# Substitutions in a minibinder against a putative cyanobacterial response regulator

Our target is a putative response regulator from Cyanophyceae, possibly a single domain of it.

Target sequence: MSLSKKVLIVDDQARWRTMFKTLLGKMDLPLTISESDSIESASQLLKETTFDLAILDLRLVDEENQNLDGLVLLRNIKKKCPETKVILATAYPSKLQEQRKEADAFILKVPDEGMFDIKQFHENVKRLV

Starting binder sequence: NEEFESEELSEEMLTKLQELLVDVTESISENGRLNLEAFAKLMDLIPVFAKSDDDEEKEEFLEEMSEEQREFLEDAVEEYRKENQ

Structure prediction before any mutation:
Amino acid sequence: MSLSKKVLIVDDQARWRTMFKTLLGKMDLPLTISESDSIESASQLLKETTFDLAILDLRLVDEENQNLDGLVLLRNIKKKCPETKVILATAYPSKLQEQRKEADAFILKVPDEGMFDIKQFHENVKRLV
Amino acid sequence: NEEFESEELSEEMLTKLQELLVDVTESISENGRLNLEAFAKLMDLIPVFAKSDDDEEKEEFLEEMSEEQREFLEDAVEEYRKENQ
């Protein structure tokens, strides 16, 4: 009996949430997708549901220079839900080298030439769910 | 200053929407590389399509599309409406 794997997408930009959701929906995997546009709503969902995978936008971490709320979320997931895998998505990979080590995989949101690698995304998700 | 919001399904807009749907859905289907600018432009057209009350024009447009393209568009419209209730 195969149960659906639960995926949480946390990104304040609807375009990215829609893109990830669309790409996940094309995988030959039974996935149930939840979305959040903020740290607060993500924290609420994490209290209600155990997820197999979380895709976190590091812009929630990076854009608040003195505020590490997104990093707190990553660390809370790893501490409270050690079986939940985390993919970090960011436009600025060099700024987040320590955070990359805390996550299970990494996605560049601003790839060279503006071309997003769908195959690599699917390979990461398949490996981690 | 009166802002005229374009909610009409012009032939030009529908042609562009179809072109973007073909491009984006083929990239996804082939598990290839997705042009992020094309994806963003496609998503910008979703509200225009969703806001139209011309159900007959929408159905005619959808009938000319592949099943994959239709599913993508319908899913995108549904997500737009969920966020704008």

Every structure and every effect on binding that we discuss is a computational prediction, with no measurement behind it.

1. We begin with F72I and E79D, in the binder's fourth helix. Phe72 rests against target Thr22, while Glu79 forms a salt bridge with target Lys21, close to the target's like-charged Glu35. The mutant is predicted to behave as a weaker binder than its parent, the starting design. Asp79 keeps the bridge, but Ile72 meets target Lys26 instead of Thr22, and binder Ile28 loses target Leu23 and Lys26. Removing the ring may unsettle the neighbouring packing.

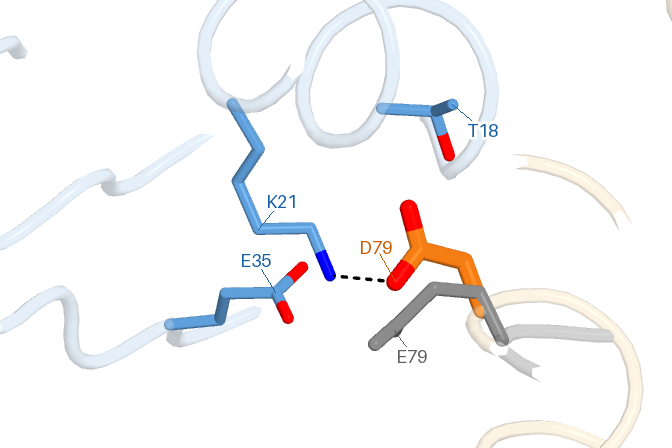
E79D beside target Thr18, Lys21 and Glu35, with the old side chain gray, the new one orange and target residues blue. Each close-up shows one of several predicted models, with close polar atoms joined by dashes; some don't hold up in repeat predictions, and the text doesn't count them.

2. Next come L34E, E68D and E79D. Leu34, on the binder's strand, lies against target Met19 and Ile118 and pairs its backbone with Phe116. Glu68 grazes target Lys26, and Glu79 bridges to Lys21. The predicted grip is greatly loosened, and no reliable complex emerges. We suspect Glu34, since burying a carboxylate among hydrophobic side chains is costly.

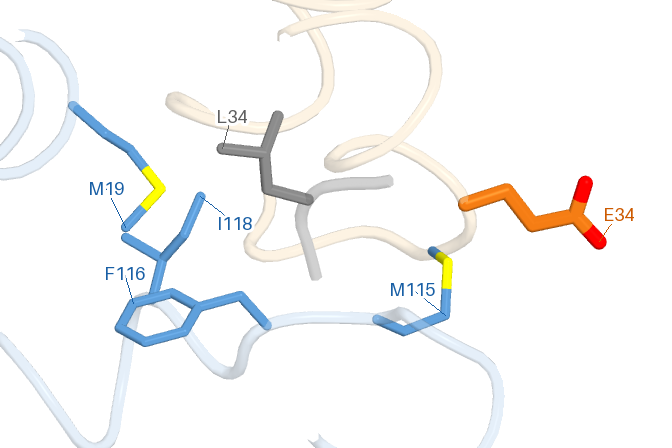
L34E laid onto the parent's pose, with target Met19, Met115, Phe116 and Ile118.

3. Now take S27Y, N31T and E83D. Ser27 brushes target Ile118, the loop residue Asn31 touches target Lys119 and hydrogen-bonds to His122, and Glu83 pairs with target Arg17. Together the substitutions make for a far worse predicted binder. Its placement is uncertain, so contacts cannot tell us which is responsible.

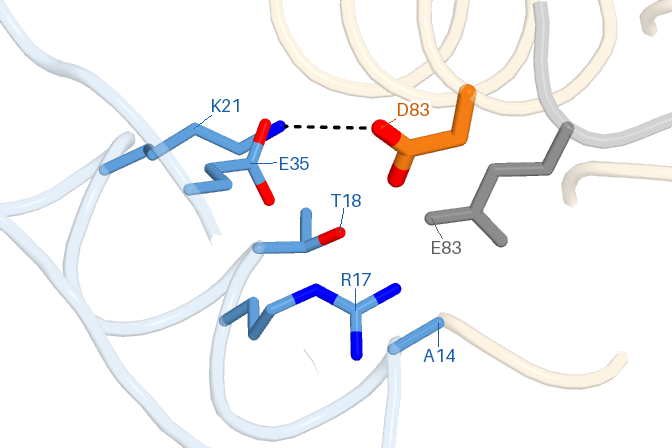
E83D with target Ala14, Arg17, Thr18, Lys21 and Glu35.

4. This mutant combines N31L, F39H and A40G. Asn31 meets target Lys119 and His122. In the binder's second helix, Phe39 covers target Thr18 and Met19, and Ala40 touches Arg15. We get a severely compromised binder in the prediction, with no dependable pose. Histidine is more polar than phenylalanine, and glycine tends to destabilize helices, so either could undermine this face.

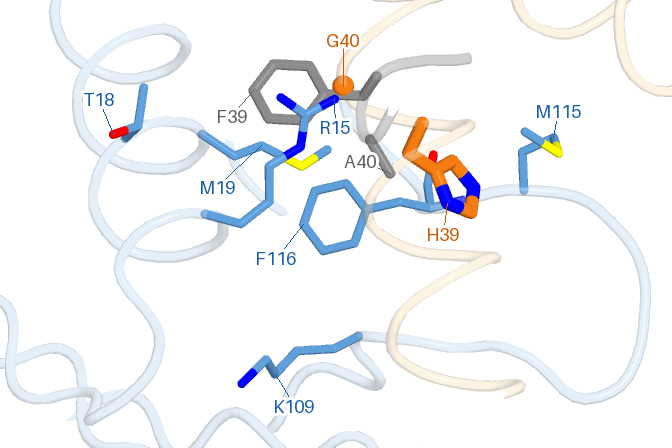
F39H and A40G with target Arg15, Thr18, Met19, Lys109, Met115 and Phe116.

5. We stay in that helix for L36I and A40Y. Leu36 sits among target Trp16, Pro111, Gly114 and Phe116, with a backbone hydrogen bond to Gly114, while Ala40 reaches only Arg15. The modelled grip tightens, and this mutant becomes the parent. Ile36 keeps the backbone bond and trades Pro111 for Val110. Tyr40 spreads over target Arg15, Trp16 and Val110 and hydrogen-bonds to Trp16. The ring plausibly fills space that alanine leaves empty, although we cannot divide the credit between the substitutions.

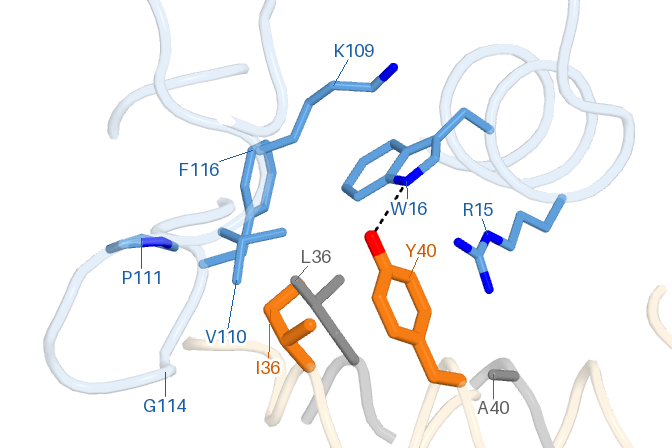
L36I and A40Y with target Arg15, Trp16, Lys109, Val110, Pro111, Gly114 and Phe116.

6. Consider I28M and E79S. In this parent, Ile28 of the first helix contacts target Met19, Thr22, Leu23 and Lys26. Glu79 lies along target Ala14 and Thr18 and bridges to Arg17 and Lys21. The pair makes for a worse predicted binder. Met28 keeps only Leu23 and picks up Ile118, while Ser79 merely skims Lys21. Thinner packing and lost charge pairing could both contribute.

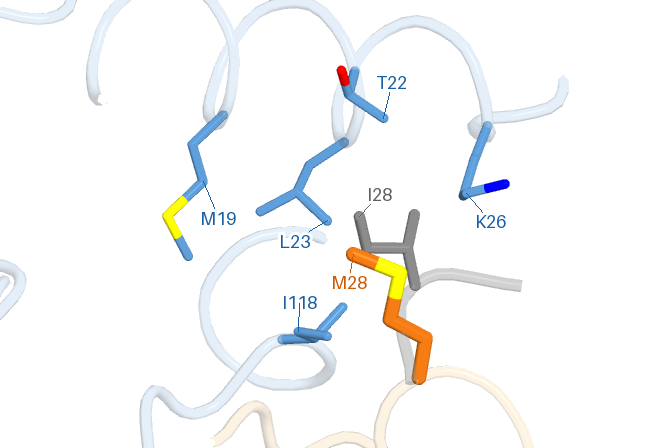
I28M with target Met19, Thr22, Leu23, Lys26 and Ile118.

7. Here we have Y40T, K82L and E83M. Tyr40 covers target Arg15, Trp16 and Val110, Lys82 sits near the target's like-charged Lys21, and Glu83 hydrogen-bonds to the backbone of target Ala14. The mutant is computed to be a poorer binder. Thr40 only grazes Arg15, Leu82 has no lasting contact, and Met83 brushes target Arg17 and Asp37. Losing the tyrosine's broad surface and hydrogen bond is a likely cost.

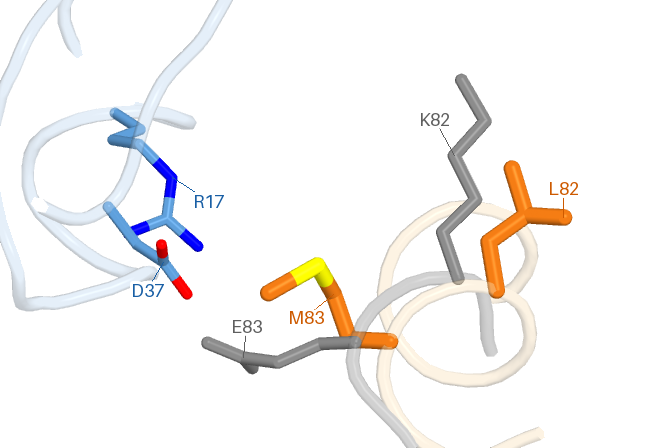
E83M and K82L, with the old binder laid onto the new pose, near target Arg17 and Asp37.

8. We turn to M43I, Y80R and E83D. Met43 leans on target Arg15, Tyr80 skims target Ala14, and Glu83 bonds to that alanine's backbone. The predicted grip loosens. Ile43 meets target Thr18 instead, and neither Arg80 nor Asp83 keeps a steady contact. Binder Asp44 gains a salt bridge to target Arg15, but this apparently cannot offset the losses, which include Ile28's contacts with target Met19 and Thr22.

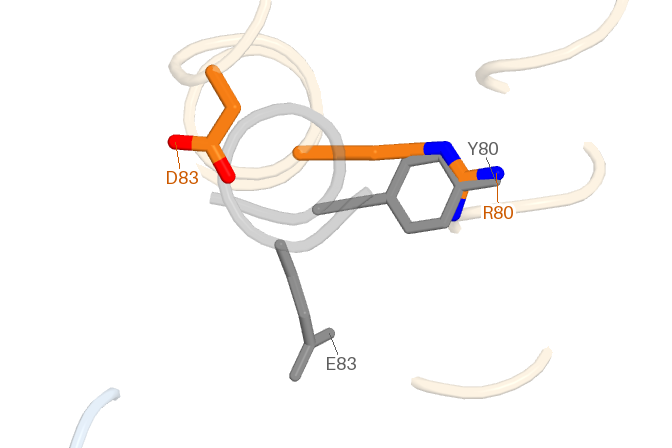
E83D and Y80R, with the old binder laid onto the new pose and no target residue close enough to draw.

9. Next are G32A, E79M and K82M. Gly32 makes a backbone hydrogen bond with target Ile118, Glu79 bridges to target Arg17 and Lys21, and Lys82 lies near Lys21. These make for an essentially unchanged predicted binder, and we keep the parent. Ala32 preserves the bond, Met79 touches only target Ala14, and Met82 makes no steady contact. Perhaps relief from like-charge repulsion balances the lost bridges, or perhaps those bridges are worth little.

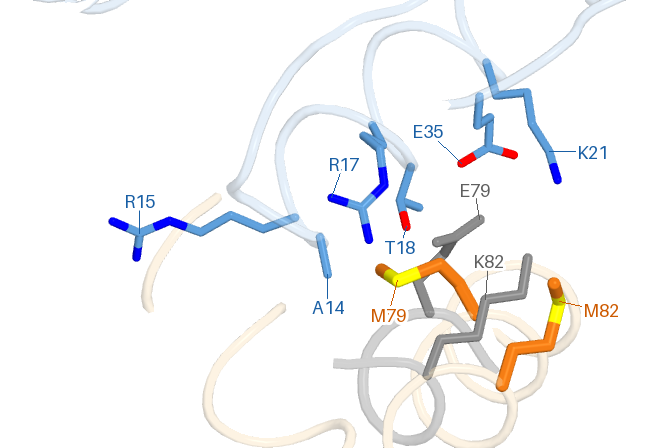
E79M and K82M with target Ala14, Arg15, Arg17, Thr18, Lys21 and Glu35.

10. Now we try N35M and Y40Q. The binder's Asn35 lies against target Met115, and Tyr40 covers target Arg15, Trp16 and Val110. The mutant is predicted to behave as a much weaker binder, and cannot be placed with confidence. Glutamine lacks the tyrosine's flat surface, but alanine serves here in the starting design, so Met35 may share the blame.

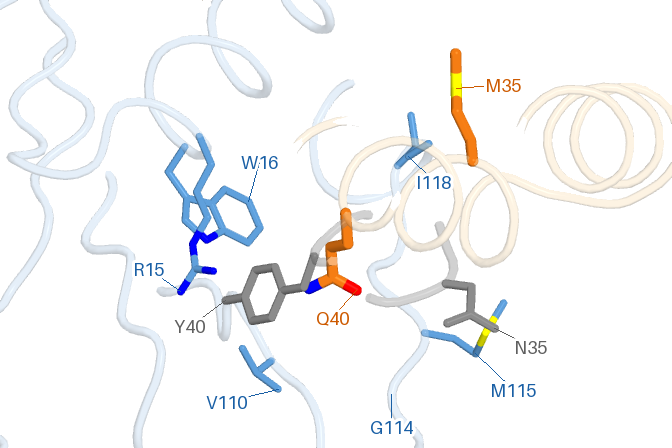
Y40Q and N35M laid onto the parent's pose, with target Arg15, Trp16, Val110, Gly114, Met115 and Ile118.

11. This mutant carries V24A, K82N and E83D. Val24 grazes target Met19, Lys82 is near target Lys21, and Glu83 bonds to target Ala14. The computed grip slackens. Ala24 and Asn82 have no steady contacts, while Asp83 bridges to target Arg17 but approaches the like-charged Asp37. Binder Ile28, Phe39 and Tyr40 each shed some contact, suggesting looser packing at the centre.

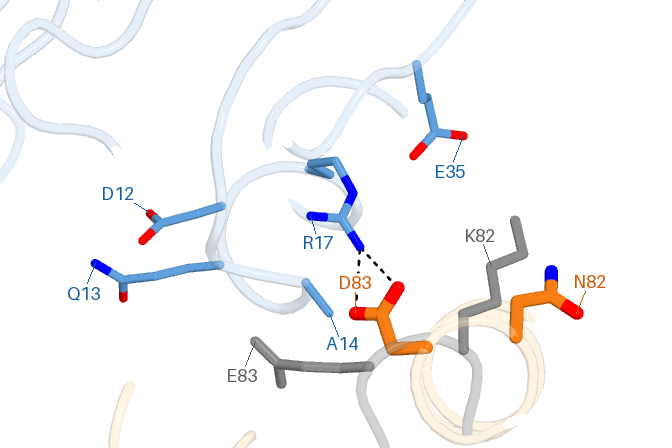
E83D and K82N with target Asp12, Gln13, Ala14, Arg17 and Glu35.

12. Take G32V, L34M and M43Q. Gly32 and Leu34 pair their backbones with target Ile118 and Phe116 respectively, and Met43 touches target Arg15. The combination makes for a far worse predicted binder, without a trustworthy pose. Position 32 has accepted alanine, but branched valine may strain the loop, and methionine may fit the leucine's site poorly.

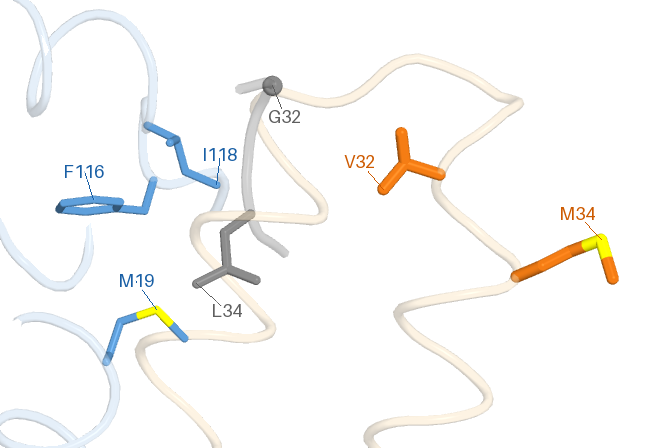
L34M and G32V laid onto the parent's pose, with target Met19, Phe116 and Ile118.

13. We move to S29A, L34W and F72Y. Ser29 brushes target Lys26, Leu34 nestles against target Met19 and Ile118, and Phe72 covers target Thr18, Met19 and Thr22. The prediction is a badly compromised binder with no settled placement. Tryptophan may be too large for the leucine's site, and the hydroxyl of Tyr72 may be awkward to bury.

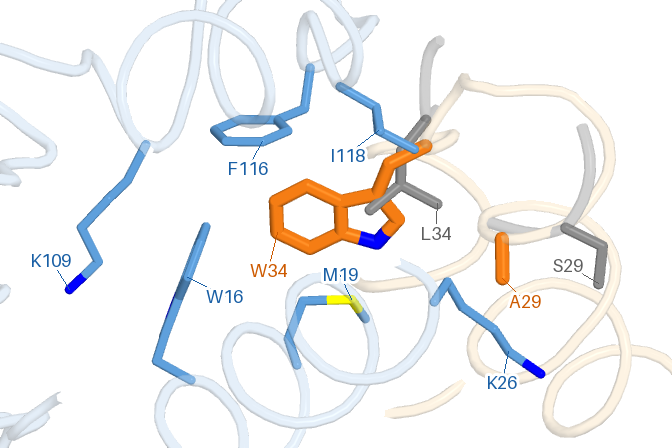
L34W and S29A with target Trp16, Met19, Lys26, Lys109, Phe116 and Ile118.

14. Now come F39N and E83S. Phe39 lies against target Arg15, Trp16 and Met19, and Glu83 bonds to target Ala14. The predicted grip loosens sharply, and the binder shifts position. Asn39 scarcely reaches Met19, Ser83 grazes target Lys21, and binder Ile28 leaves target Met19, Thr22 and Leu23 for Ile118. We infer that a large ring at position 39 helps seat the binder.

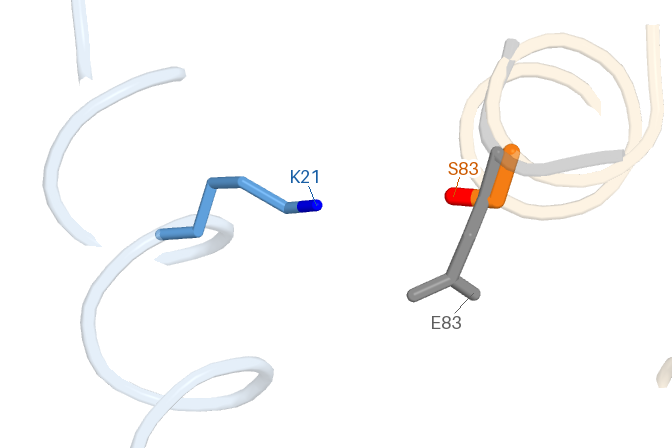
E83S, with the old binder laid onto the new pose, near target Lys21.

15. Consider L17F, N35S and F39W. The binder's Leu17 has no steady target contact, its Asn35 touches target Met115, and Phe39 meets target Arg15, Trp16 and Met19. These make for a better predicted binder, our new parent. Phe17 also lacks steady contact, and Ser35 keeps Met115. Trp39 covers target Thr18 and Met19 and hydrogen-bonds to the backbone of Arg15. Indole offers both hydrophobic surface and a hydrogen-bond donor, a plausible source of the gain, though it is not tested alone.

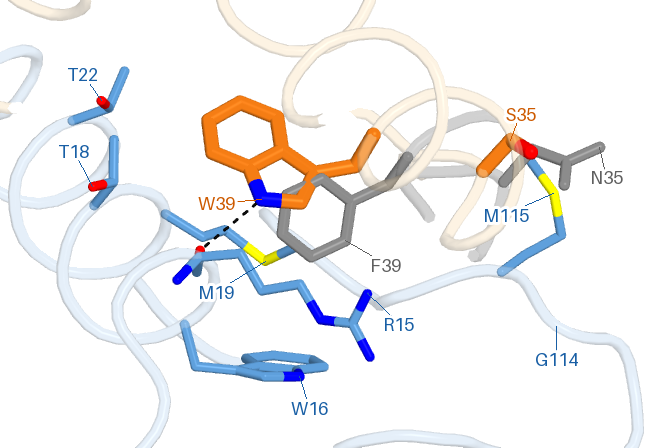
F39W and N35S with target Arg15, Trp16, Thr18, Met19, Thr22, Gly114 and Met115.

16. Next we have I28W, S35A and E83V. Ile28 now contacts target Leu23 and Lys26, Ser35 touches target Met115, and Glu83 bridges to target Arg17. The mutant is modelled as a far poorer binder, with no reliable arrangement on the target. Tryptophan may crowd the isoleucine's site. Alanine also gives up a polar side chain that could cap the start of the binder's second helix.

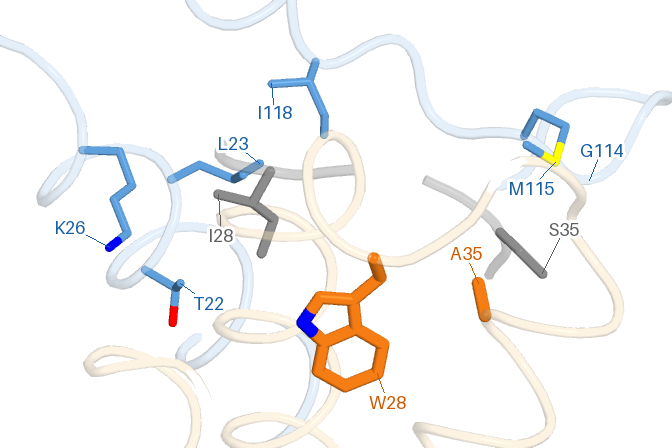
I28W and S35A laid onto the parent's pose, with target Thr22, Leu23, Lys26, Gly114, Met115 and Ile118.

17. We turn to W39E and M43E. Trp39 covers target Thr18 and Met19 and bonds to Arg15, while Met43 lies against Arg15 and Thr18. The predicted grip weakens drastically, leaving no credible pose. Despite the nearby arginine, this patch seems to need hydrophobic cover, in keeping with the mutants carrying histidine or asparagine at position 39.

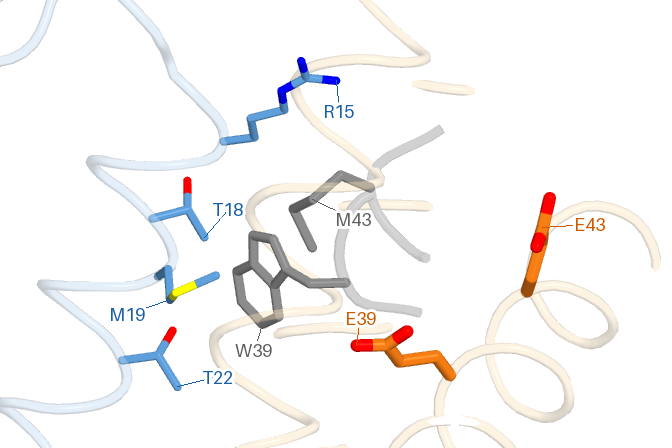
W39E and M43E laid onto the parent's pose, with target Arg15, Thr18, Met19 and Thr22.

18. Here are N31G, E79D and E83Q. Asn31 meets target Lys119 and His122, Glu79 bridges to target Lys21 near Glu35, and Glu83 bridges to target Arg17. They make for a better predicted binder, which we adopt as the parent. Asp79 keeps its bridge, Gly31 only brushes target Ile118 and Lys119, and Gln83 skims target Ala14, Arg17 and Glu35. These contacts do not explain the gain. Glycine may ease the loop's turn, and glutamine removes a negative charge near the target's Glu35.

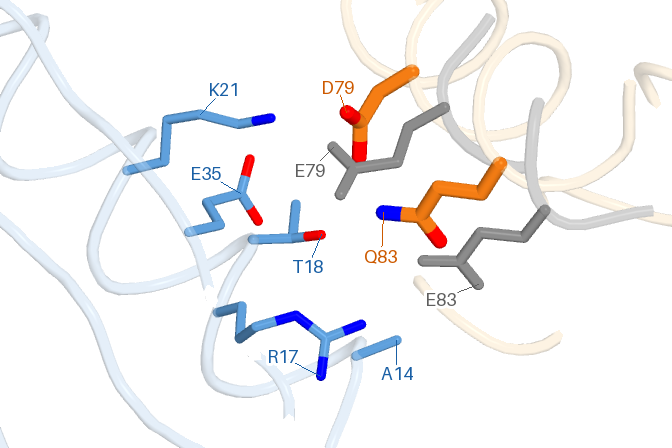
E79D and E83Q with target Ala14, Arg17, Thr18, Lys21 and Glu35.

19. Now take M43N, E68D and Q83R. Met43 touches target Arg15 and Thr18, Glu68 bridges to target Lys26, and Gln83 skims target Ala14, Arg17 and Glu35. The mutant is predicted to bind about as well as the parent, which we retain. Asn43 hardly reaches Thr18, and Asp68 loses the bridge. Arg83 bonds to Thr18 and pairs with Glu35, but sits near the positive Arg17 and Lys21, so gains and losses may cancel.

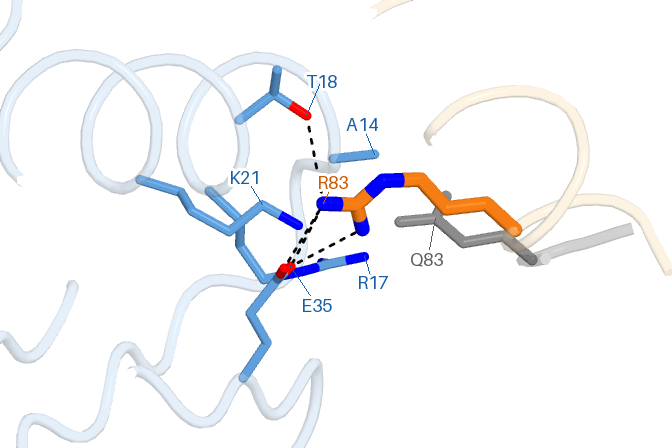
Q83R with target Ala14, Arg17, Thr18, Lys21 and Glu35.

Our best design is therefore mutant 18, carrying L17F, N31G, N35S, L36I, F39W, A40Y, E79D and E83Q. It is predicted to bind far better than the starting design, and its interface is modelled with confidence.

Final binder sequence: NEEFESEELSEEMLTKFQELLVDVTESISEGGRLSIEAWYKLMDLIPVFAKSDDDEEKEEFLEEMSEEQREFLEDAVEDYRKQNQ

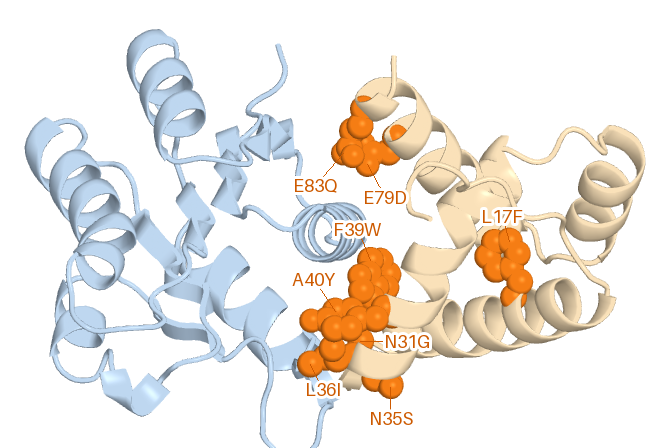
The whole final complex, with the target pale blue, the binder pale orange and the side chains that differ from the start as orange spheres.

So what does this target want? The predictions favor a binder whose backbone, at positions 32, 34 and 36, hydrogen-bonds to target Ile118, Phe116 and Gly114. They favor glycine at binder positions 31 and 32, with alanine tolerated at 32, and a small polar residue at 35. Around this backbone belong medium-sized aliphatic side chains: Leu34 against target Met19 and Ile118, Ile36 against target Trp16, Val110 and Phe116, and Ile28 against target Leu23 and Lys26.

The target helix running from Arg15 to Thr22 is best covered by aromatic rings. The binder's Trp39 and Tyr40 combine packing with hydrogen bonds, and its Phe72 covers target Thr22. At the rim, binder Glu68 and Asp79 pair with target Lys26 and Lys21, but such bridges appear negotiable, and neutral glutamine suits the mixed charges facing position 83.

Since substitutions always come in groups, our warnings for single positions are inferences. The predictions argue against replacing binder Leu34 or Ile28, putting a branched side chain at 32, or exchanging the rings at 39 and 40 for smaller polar or charged side chains.